The surface that this nanobody covers on its target, a nuclease, is built around a short strand with an exposed edge. A helix lies on either side, and nearby loops add prolines and charged side chains.

Target sequence: MDEKQLEKKFREQVKKRGGLALKFVSPGFRGVPDRLVLTLGKIHFVELKAPGKKPSPIQLVAHQIFARFGFPVWIVDSPESLNTFLDQL

Starting nanobody sequence: QVQLVESGGGLVQAGGSLRLSCAVSGRVSSGLSMGWFRQAPGKEREFVATINGITGKTLYADSVKGRFTISRDTAKNMVFLQMNSLKIEDTALYYCAVGAGLSVRLSRDEEDYLYWGQGTQVTVSS

Structure prediction before any mutation:
Amino acid sequence: MDEKQLEKKFREQVKKRGGLALKFVSPGFRGVPDRLVLTLGKIHFVELKAPGKKPSPIQLVAHQIFARFGFPVWIVDSPESLNTFLDQL
Amino acid sequence: QVQLVESGGGLVQAGGSLRLSCAVSGRVSSGLSMGWFRQAPGKEREFVATINGITGKTLYADSVKGRFTISRDTAKNMVFLQMNSLKIEDTALYYCAVGAGLSVRLSRDEEDYLYWGQGTQVTVSS
């Protein structure tokens, strides 16, 4: 499964569970997670990666900043990690 | 505010056993990996073991595999390191660490760990 297929499945499966997956951008703050997922009363931050790929150094720094504010970032890079994330919704 | 406090270190004869504990306080997702690293005098800190908070899978450094066991108590927010058949070479300051993000992958890289304790000393004598 490539990254585009994983992205498509991610959006579809989040919607099936009553969530909303939005592309997340922050101009002027590099490395933010790819996606913001809304569920009732909750926000989840997700980094989508092709299988075998890791967050870049700039993304890792940003993810650590998010984690220190109490928002650890999900790494979704496989069907297994996708299903694990979806089970938390 | 997240704090990690290691305990259970001490002086032990070679061949003996110790059990290290790490209590994690503050708001930390149970899905984050927890690990142990160690640093001997004059050496760089090195990976010992990690347990993935999502899958429960474990990874060990080759030098400790078969002798050390990492485990966790999710309800008490604790992680443990059972150390058996201790060698003089295991003498080090042992650090507990908590991962930065939620992943199903196992990592031995220090950069993937955000929170660190102050360490507990393990000294193995002949």

Residues are numbered sequentially along each chain, not by an antibody scheme. All structures and binding outcomes here come from a model, and none is a measurement.

CDR3 makes most of the starting interface. Its Leu102 pairs backbone to backbone with the target's Val73 and Ile75 and rests against target Pro72 and Trp74. Binder Val104 lies on one helix and Leu114 on the other, while binder Arg105 and Asp109 form salt bridges with the target's Asp77 and Lys54, respectively. From CDR2, Ile54 meets target Trp74 and Thr84. Each mutant is compared with the parent, the best design up to that point.

The first mutant, Arg27Val with Leu114Gln, is computed to be unfavorable. Arg27, in CDR1, has no steady contact with the target, whereas Leu114 lies against the target's Gln64, Ala67 and Arg68. The model cannot place the mutant with confidence. A polar amide may cover this helix less well than leucine, though the swaps are not tested apart.

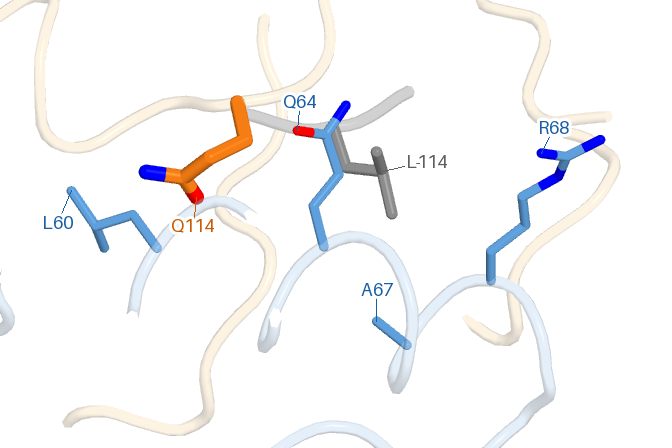
Leu114Gln beside target Leu60, Gln64, Ala67 and Arg68, with the old side chain gray, the new one orange and target residues blue. The close-ups each come from a single predicted structure, whose polar contacts are dashed; the text follows the consensus of the predictions, so the two can differ.

With Val104Asn and Asp109Tyr, the modelled interaction gets much weaker, and no reliable pose emerges. In the parent, Val104 fits against the target's Ser81 and Thr84, and Asp109 pairs with target Lys54. Asparagine is costlier to shield from water than valine, and tyrosine lacks the charge for a salt bridge, so either swap could be responsible.

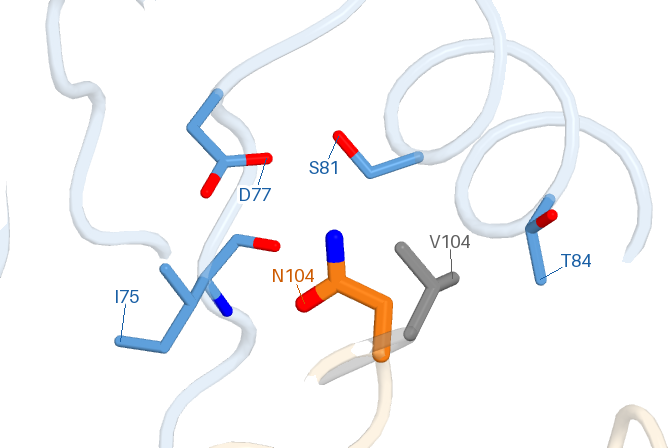
Val104Asn, laid onto the parent's pose, near target Ile75, Asp77, Ser81 and Thr84.

Val104His together with Leu114Asn is strongly disfavored by the calculation. Polar groups replace the aliphatic side chains that rest on the two target helices, and the binder's position becomes uncertain. Although those helices carry many polar residues, their methyl and methylene groups probably suit a nonpolar partner.

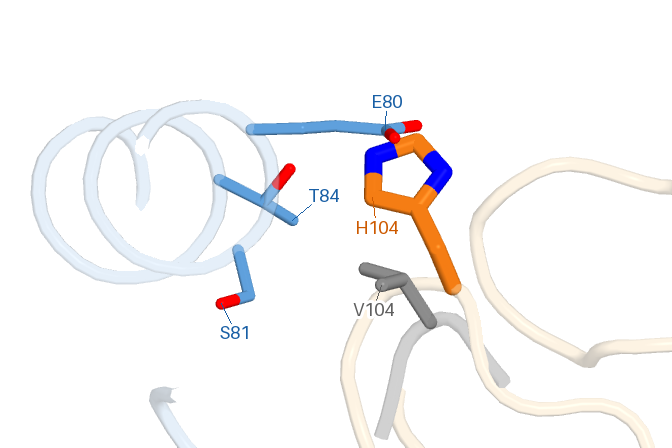
Val104His, superposed on the parent's pose, with target Glu80, Ser81 and Thr84.

The mutant carrying Thr55Arg and Leu114Asp is far less likely to bind, by the model. Thr55, in CDR2, only grazes the target's Glu80. The new side chains might seem to complement target Glu80 and Arg68, yet no convincing complex forms. Losing leucine's nonpolar surface is a plausible cause, although the bulky arginine may contribute.

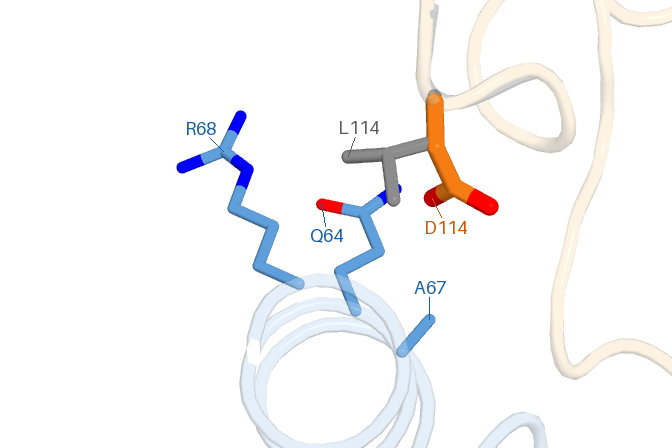
Leu114Asp, placed on the parent's pose, facing target Gln64, Ala67 and Arg68.

Ser29Asn with Ala100Thr is computed to be highly favorable, and this mutant becomes the parent. In CDR1, Ser29 only brushes the target's Pro72, but asparagine settles against it. In CDR3, Ala100 skims target His63, Gln64, Ala67 and Pro72, whereas threonine sits firmly on His63 and Gln64. Binder Val104 also gains contact with target Glu80, while binder Glu111 loses a backbone hydrogen bond to target Gln64. Both slightly larger side chains appear to take up slack, and they share the credit.

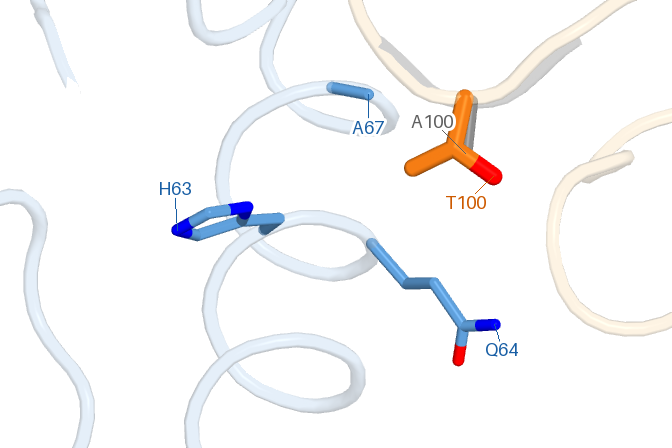
Ala100Thr next to target His63, Gln64 and Ala67.

Leu102Glu and Asp112Leu make the modelled interaction much weaker, leaving no dependable pose. Asp112 has only marginal contact with the target's Lys54 and Leu60, but Leu102 is central, covering target Pro72 and Trp74 and pairing with the strand. A carboxylate is probably a poor match for those rings, though the loss of Asp112 may matter too.

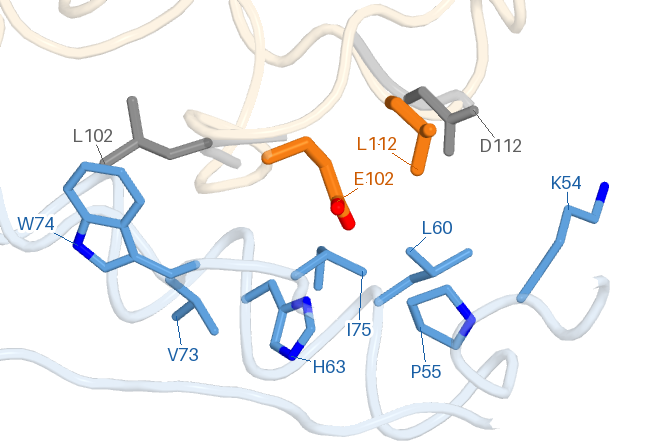
Leu102Glu and Asp112Leu with target Lys54, Pro55, Leu60, His63, Val73, Trp74 and Ile75.

The calculation disfavors Thr100Ala combined with Glu111Ala. Back at position 100, alanine only skims the helix where threonine meets the target's His63 and Gln64, and Ala111 gives up glutamate's contact with target Leu60. Binder Leu32 gains contact with target Pro72, but several others are lost, including the salt bridge from binder Asp109 to target Lys54. Trimming both side chains seems to loosen CDR3.

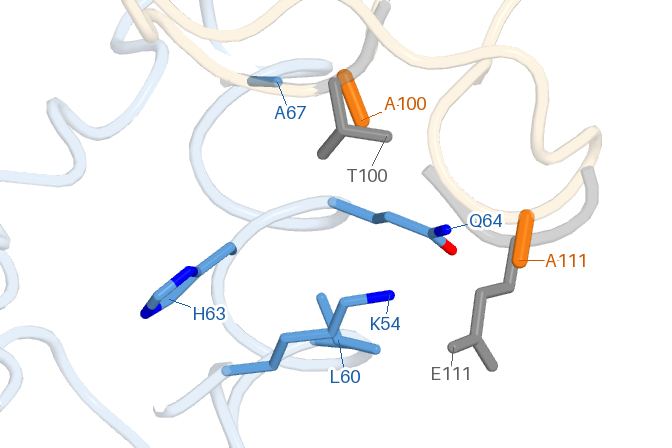
Thr100Ala and Glu111Ala near target Lys54, Leu60, His63, Gln64 and Ala67.

Introducing Thr100Arg and Gly101Asp is computed to be very unfavorable, and the model finds no clear binding mode. Thr100 fits closely against the target's His63 and Gln64, where arginine may be too long. Gly101 lightly touches target Pro72 and Val73, so aspartate would bring a charge into largely nonpolar surroundings.

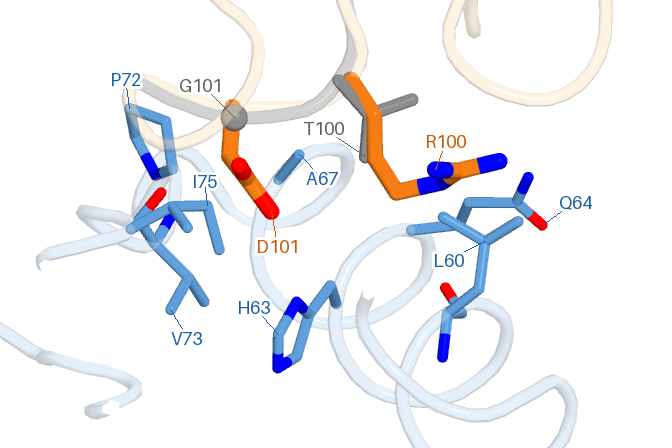
Thr100Arg and Gly101Asp, overlaid on the parent's pose, among target Leu60, His63, Gln64, Ala67, Pro72, Val73 and Ile75.

Val104Ala with Tyr115Ile leaves the nanobody much less likely to bind, by the model, and without a settled pose. Val104 now spans the target's Glu80, Ser81 and Thr84, while Tyr115 just reaches target Ala67 and Arg68. Alanine is nonpolar but smaller, which suggests that valine's shape matters, with the caveat that the tyrosine is lost as well.

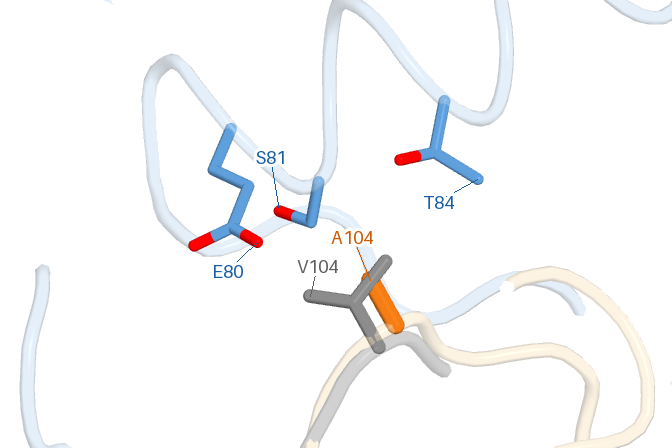
Val104Ala opposite target Glu80, Ser81 and Thr84.

Gly101Trp paired with Glu111Ala is favored by the calculation, and both swaps pass into the new parent. Where glycine hardly meets the target, the indole lies against target Pro55, Leu60, His63 and Ile75 and hydrogen-bonds to His63. Ala111 keeps only light contact with target Leu60 and Gln64. Binder Asp112 gains a salt bridge to target Lys54, while binder Arg105 fits less closely against target Asp77. The contacts point to tryptophan filling a vacant hollow, although the alanine may help make room.

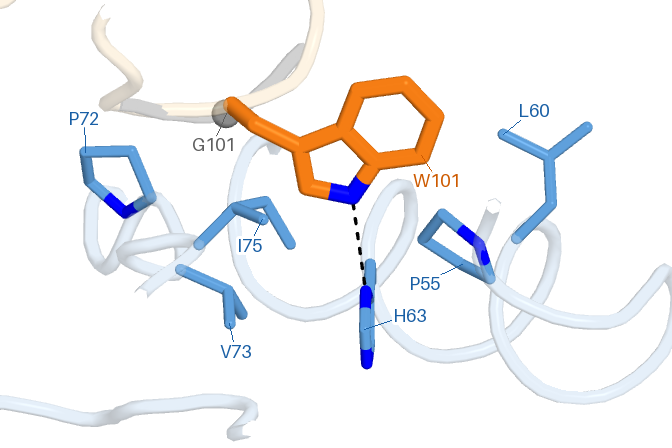
Gly101Trp amid target Pro55, Leu60, His63, Pro72, Val73 and Ile75.

Ala111Asp and Leu114Tyr leave the modelled interaction essentially unchanged, so the parent stays. Tyrosine keeps leucine's contacts with the target's Gln64, Ala67 and Arg68 and adds a backbone hydrogen bond to Arg68. Asp111 forms a backbone hydrogen bond to target Gln64, and binder Thr100 also bonds to that glutamine. Position 114 evidently accepts an aromatic ring here, but the extra bonds bring no net gain, perhaps because they only replace bonds to water.

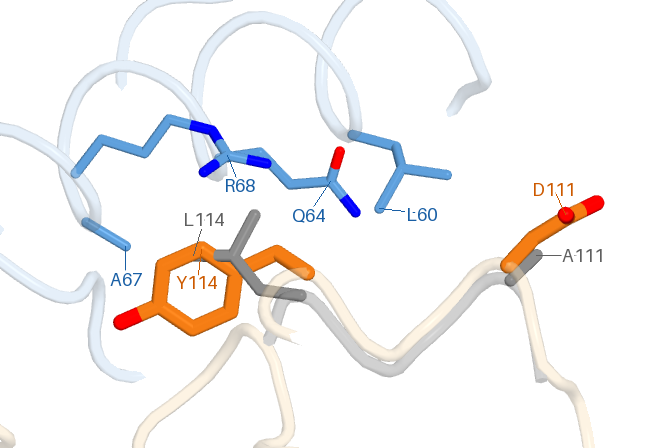
Leu114Tyr and Ala111Asp along target Leu60, Gln64, Ala67 and Arg68.

With Gly31Leu and Ser33Asp in CDR1, the modelled interaction gets stronger, and this mutant takes over as parent. Neither original residue touches the target steadily. Leu31 reaches the target's Gln88, extending the covered surface, while Asp33 still makes no lasting contact. Binder Thr100 and the backbone of Ala111 also gain hydrogen bonds to target Gln64. Leucine offers the more direct explanation, but aspartate could act by shaping the loop.

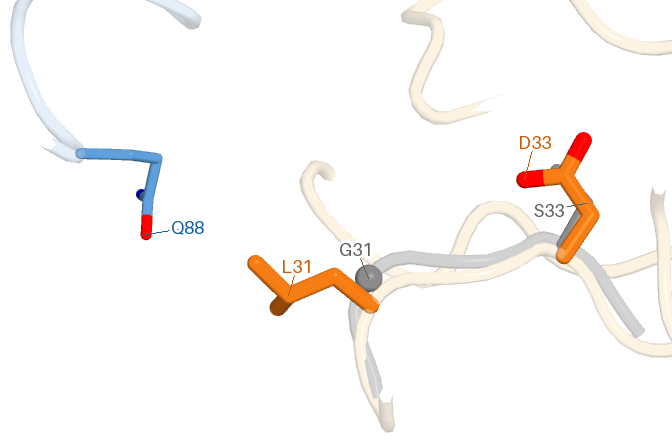
Gly31Leu and Ser33Asp, shown with target Gln88.

Arg105Lys with Tyr115His is computed to be unfavorable. Lysine preserves the salt bridge to the target's Asp77 and lies close against it. His115 retains tyrosine's faint contact with target Arg68 but not with Ala67. These small differences do not readily explain the decline.

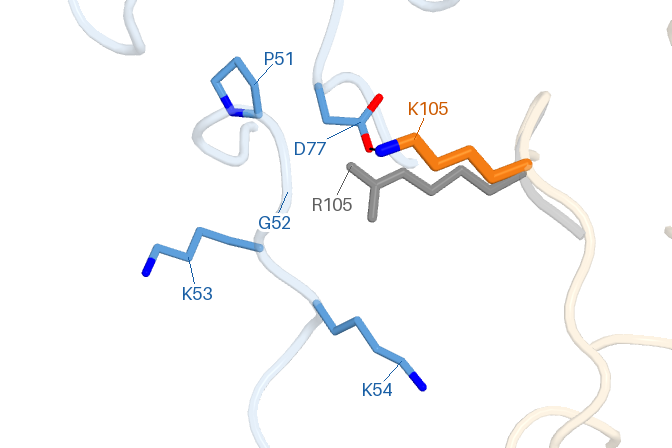
Arg105Lys near target Pro51, Gly52, Lys53, Lys54 and Asp77.

The calculation heavily disfavors Asn29Phe with Ser103Val and yields no trustworthy pose. In the parent, Asn29 rests on the target's Pro72 and Ser103 on target Ile75. Both partners are nonpolar, yet greasier side chains do not help. The phenyl ring may be too large, or the branched valine may crowd the segment that pairs with the strand.

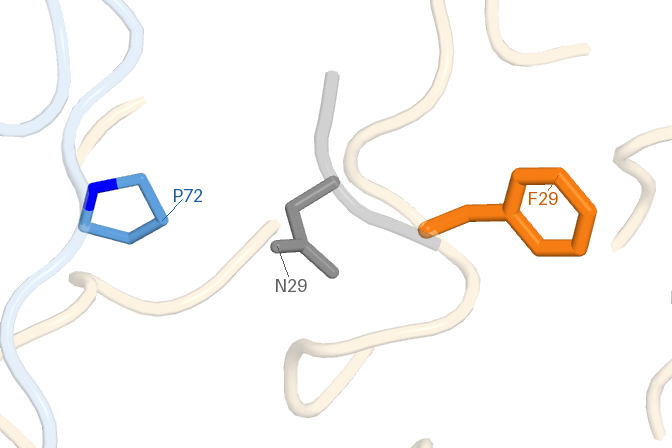
Asn29Phe, set onto the parent's pose, beside target Pro72.

A mutant with Trp101Asp and Asp112Leu is far less likely to bind, by the model, and cannot be positioned reliably. It loses the indole that sits among the target's Pro55, Leu60, His63 and Ile75, along with the charge that pairs Asp112 with target Lys54. Aspartate would probably leave the hollow unfilled and be costly to bury there.

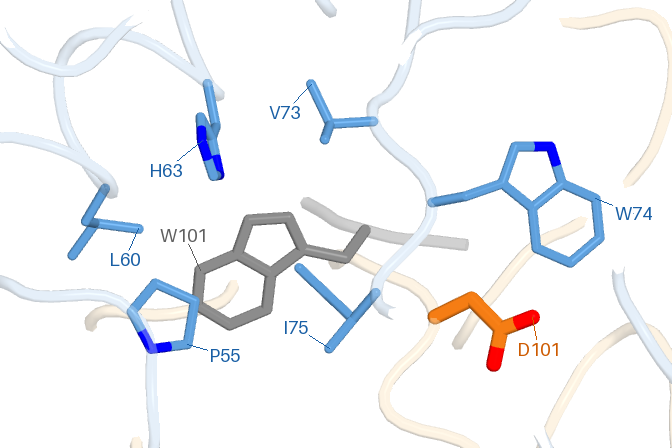
Trp101Asp, mapped onto the parent's pose, with target Pro55, Leu60, His63, Val73, Trp74 and Ile75.

For Thr100Ser with Leu102Arg, the computed outcome is very unfavorable, with no well-defined complex. Serine keeps a hydroxyl but lacks the methyl group that may seat threonine against the target's His63 and Gln64. Arginine puts a long, charged side chain where leucine covers target Pro72 and Trp74. The damage may come from the combination.

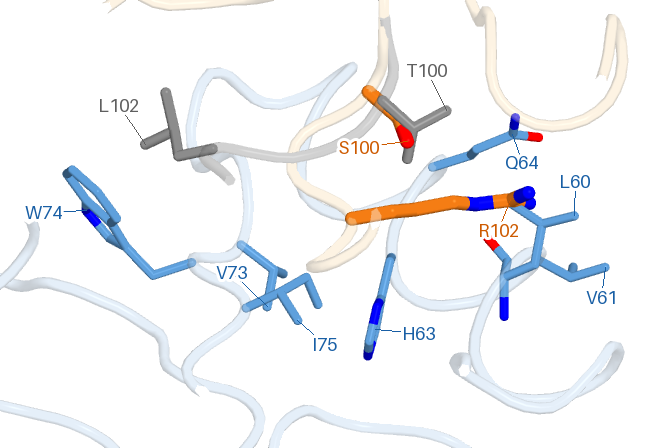
Leu102Arg and Thr100Ser, laid over the parent's pose, with target Leu60, Val61, His63, Gln64, Val73, Trp74 and Ile75.

When Leu31Gln accompanies Tyr115Gln, the modelled interaction gets weaker. Gln31 hydrogen-bonds to the target's Gln88 in place of leucine's packing, and Gln115 loses tyrosine's slight contact with target Ala67 and Arg68. An exposed hydrogen bond may be worth less than nonpolar cover. However, every mutant that replaces Tyr115 fares worse than its parent, so that residue may matter more than its contacts imply.

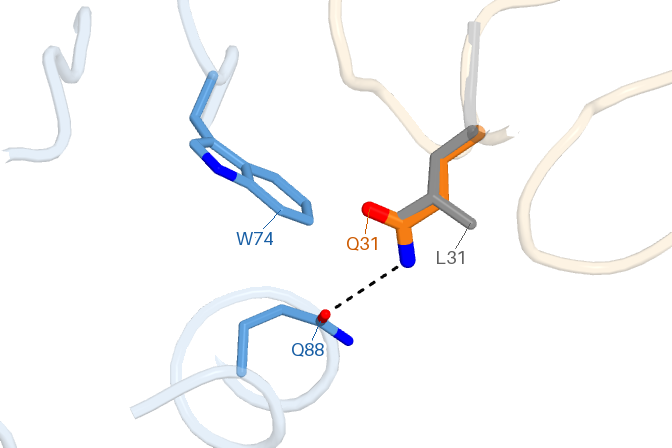
Leu31Gln beside target Trp74 and Gln88.

Trp101Tyr with Leu102Arg is disfavored by the calculation. Tyrosine keeps tryptophan's contacts, including the hydrogen bond to the target's His63, and adds target Val73. Arg102 maintains the strand pairing and lies on target Pro72 and Trp74, so arginine here need not destroy the pose. Binder Arg105 gains a hydrogen bond to the backbone of target Lys53, but binder Thr100 loses contact with target His63, and binder Asp112 loses its salt bridge to target Lys54. The substitutes seem to fit at some cost to their neighbors.

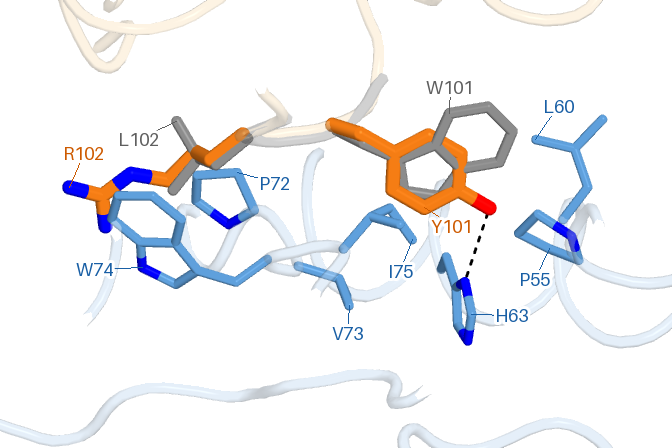
Trp101Tyr and Leu102Arg with target Pro55, Leu60, His63, Pro72, Val73, Trp74 and Ile75.

The best design overall carries Ser29Asn, Gly31Leu, Ser33Asp, Ala100Thr, Gly101Trp and Glu111Ala. It is far more likely to bind than the starting nanobody, by the model, and its interface is predicted with confidence.

Final nanobody sequence: QVQLVESGGGLVQAGGSLRLSCAVSGRVNSLLDMGWFRQAPGKEREFVATINGITGKTLYADSVKGRFTISRDTAKNMVFLQMNSLKIEDTALYYCAVGTWLSVRLSRDEADYLYWGQGTQVTVSS

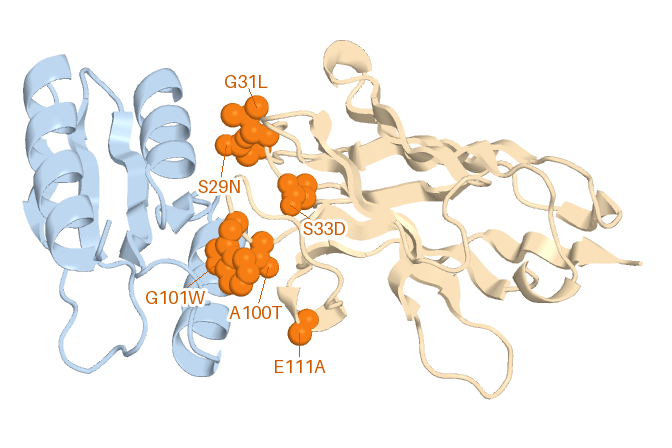
The whole final complex, with the target pale blue, the binder pale orange and side chains that differ from the start as orange spheres.

Against this target, the predictions favor a CDR3 that pairs with the strand edge and fills the space around it. They favor leucine at binder position 102, over the target's Pro72 and Trp74, and a large aromatic residue at 101, preferably tryptophan, in the hollow beside target His63. Compact, branched side chains suit the helices: threonine at 100 against target His63 and Gln64, and valine at 104 against target Glu80, Ser81 and Thr84. Position 114 appears to need a broad nonpolar face, from leucine or tyrosine. Binder Asn29, Leu31 and Ile54 widen the contact, while binder Lys57, Arg105 and Asp112 pair with target Glu80, Asp77 and Lys54, respectively.

The predictions discourage acids at binder positions 101 and 102, resizing the side chains at 100 and 104, polar replacements at 104, small polar residues at 114, and giving up Asp112 or Tyr115. Because the swaps come in pairs, these position-by-position preferences remain inferences. Overall, the model favors filling gaps with well-fitted side chains over simply adding hydrogen bonds.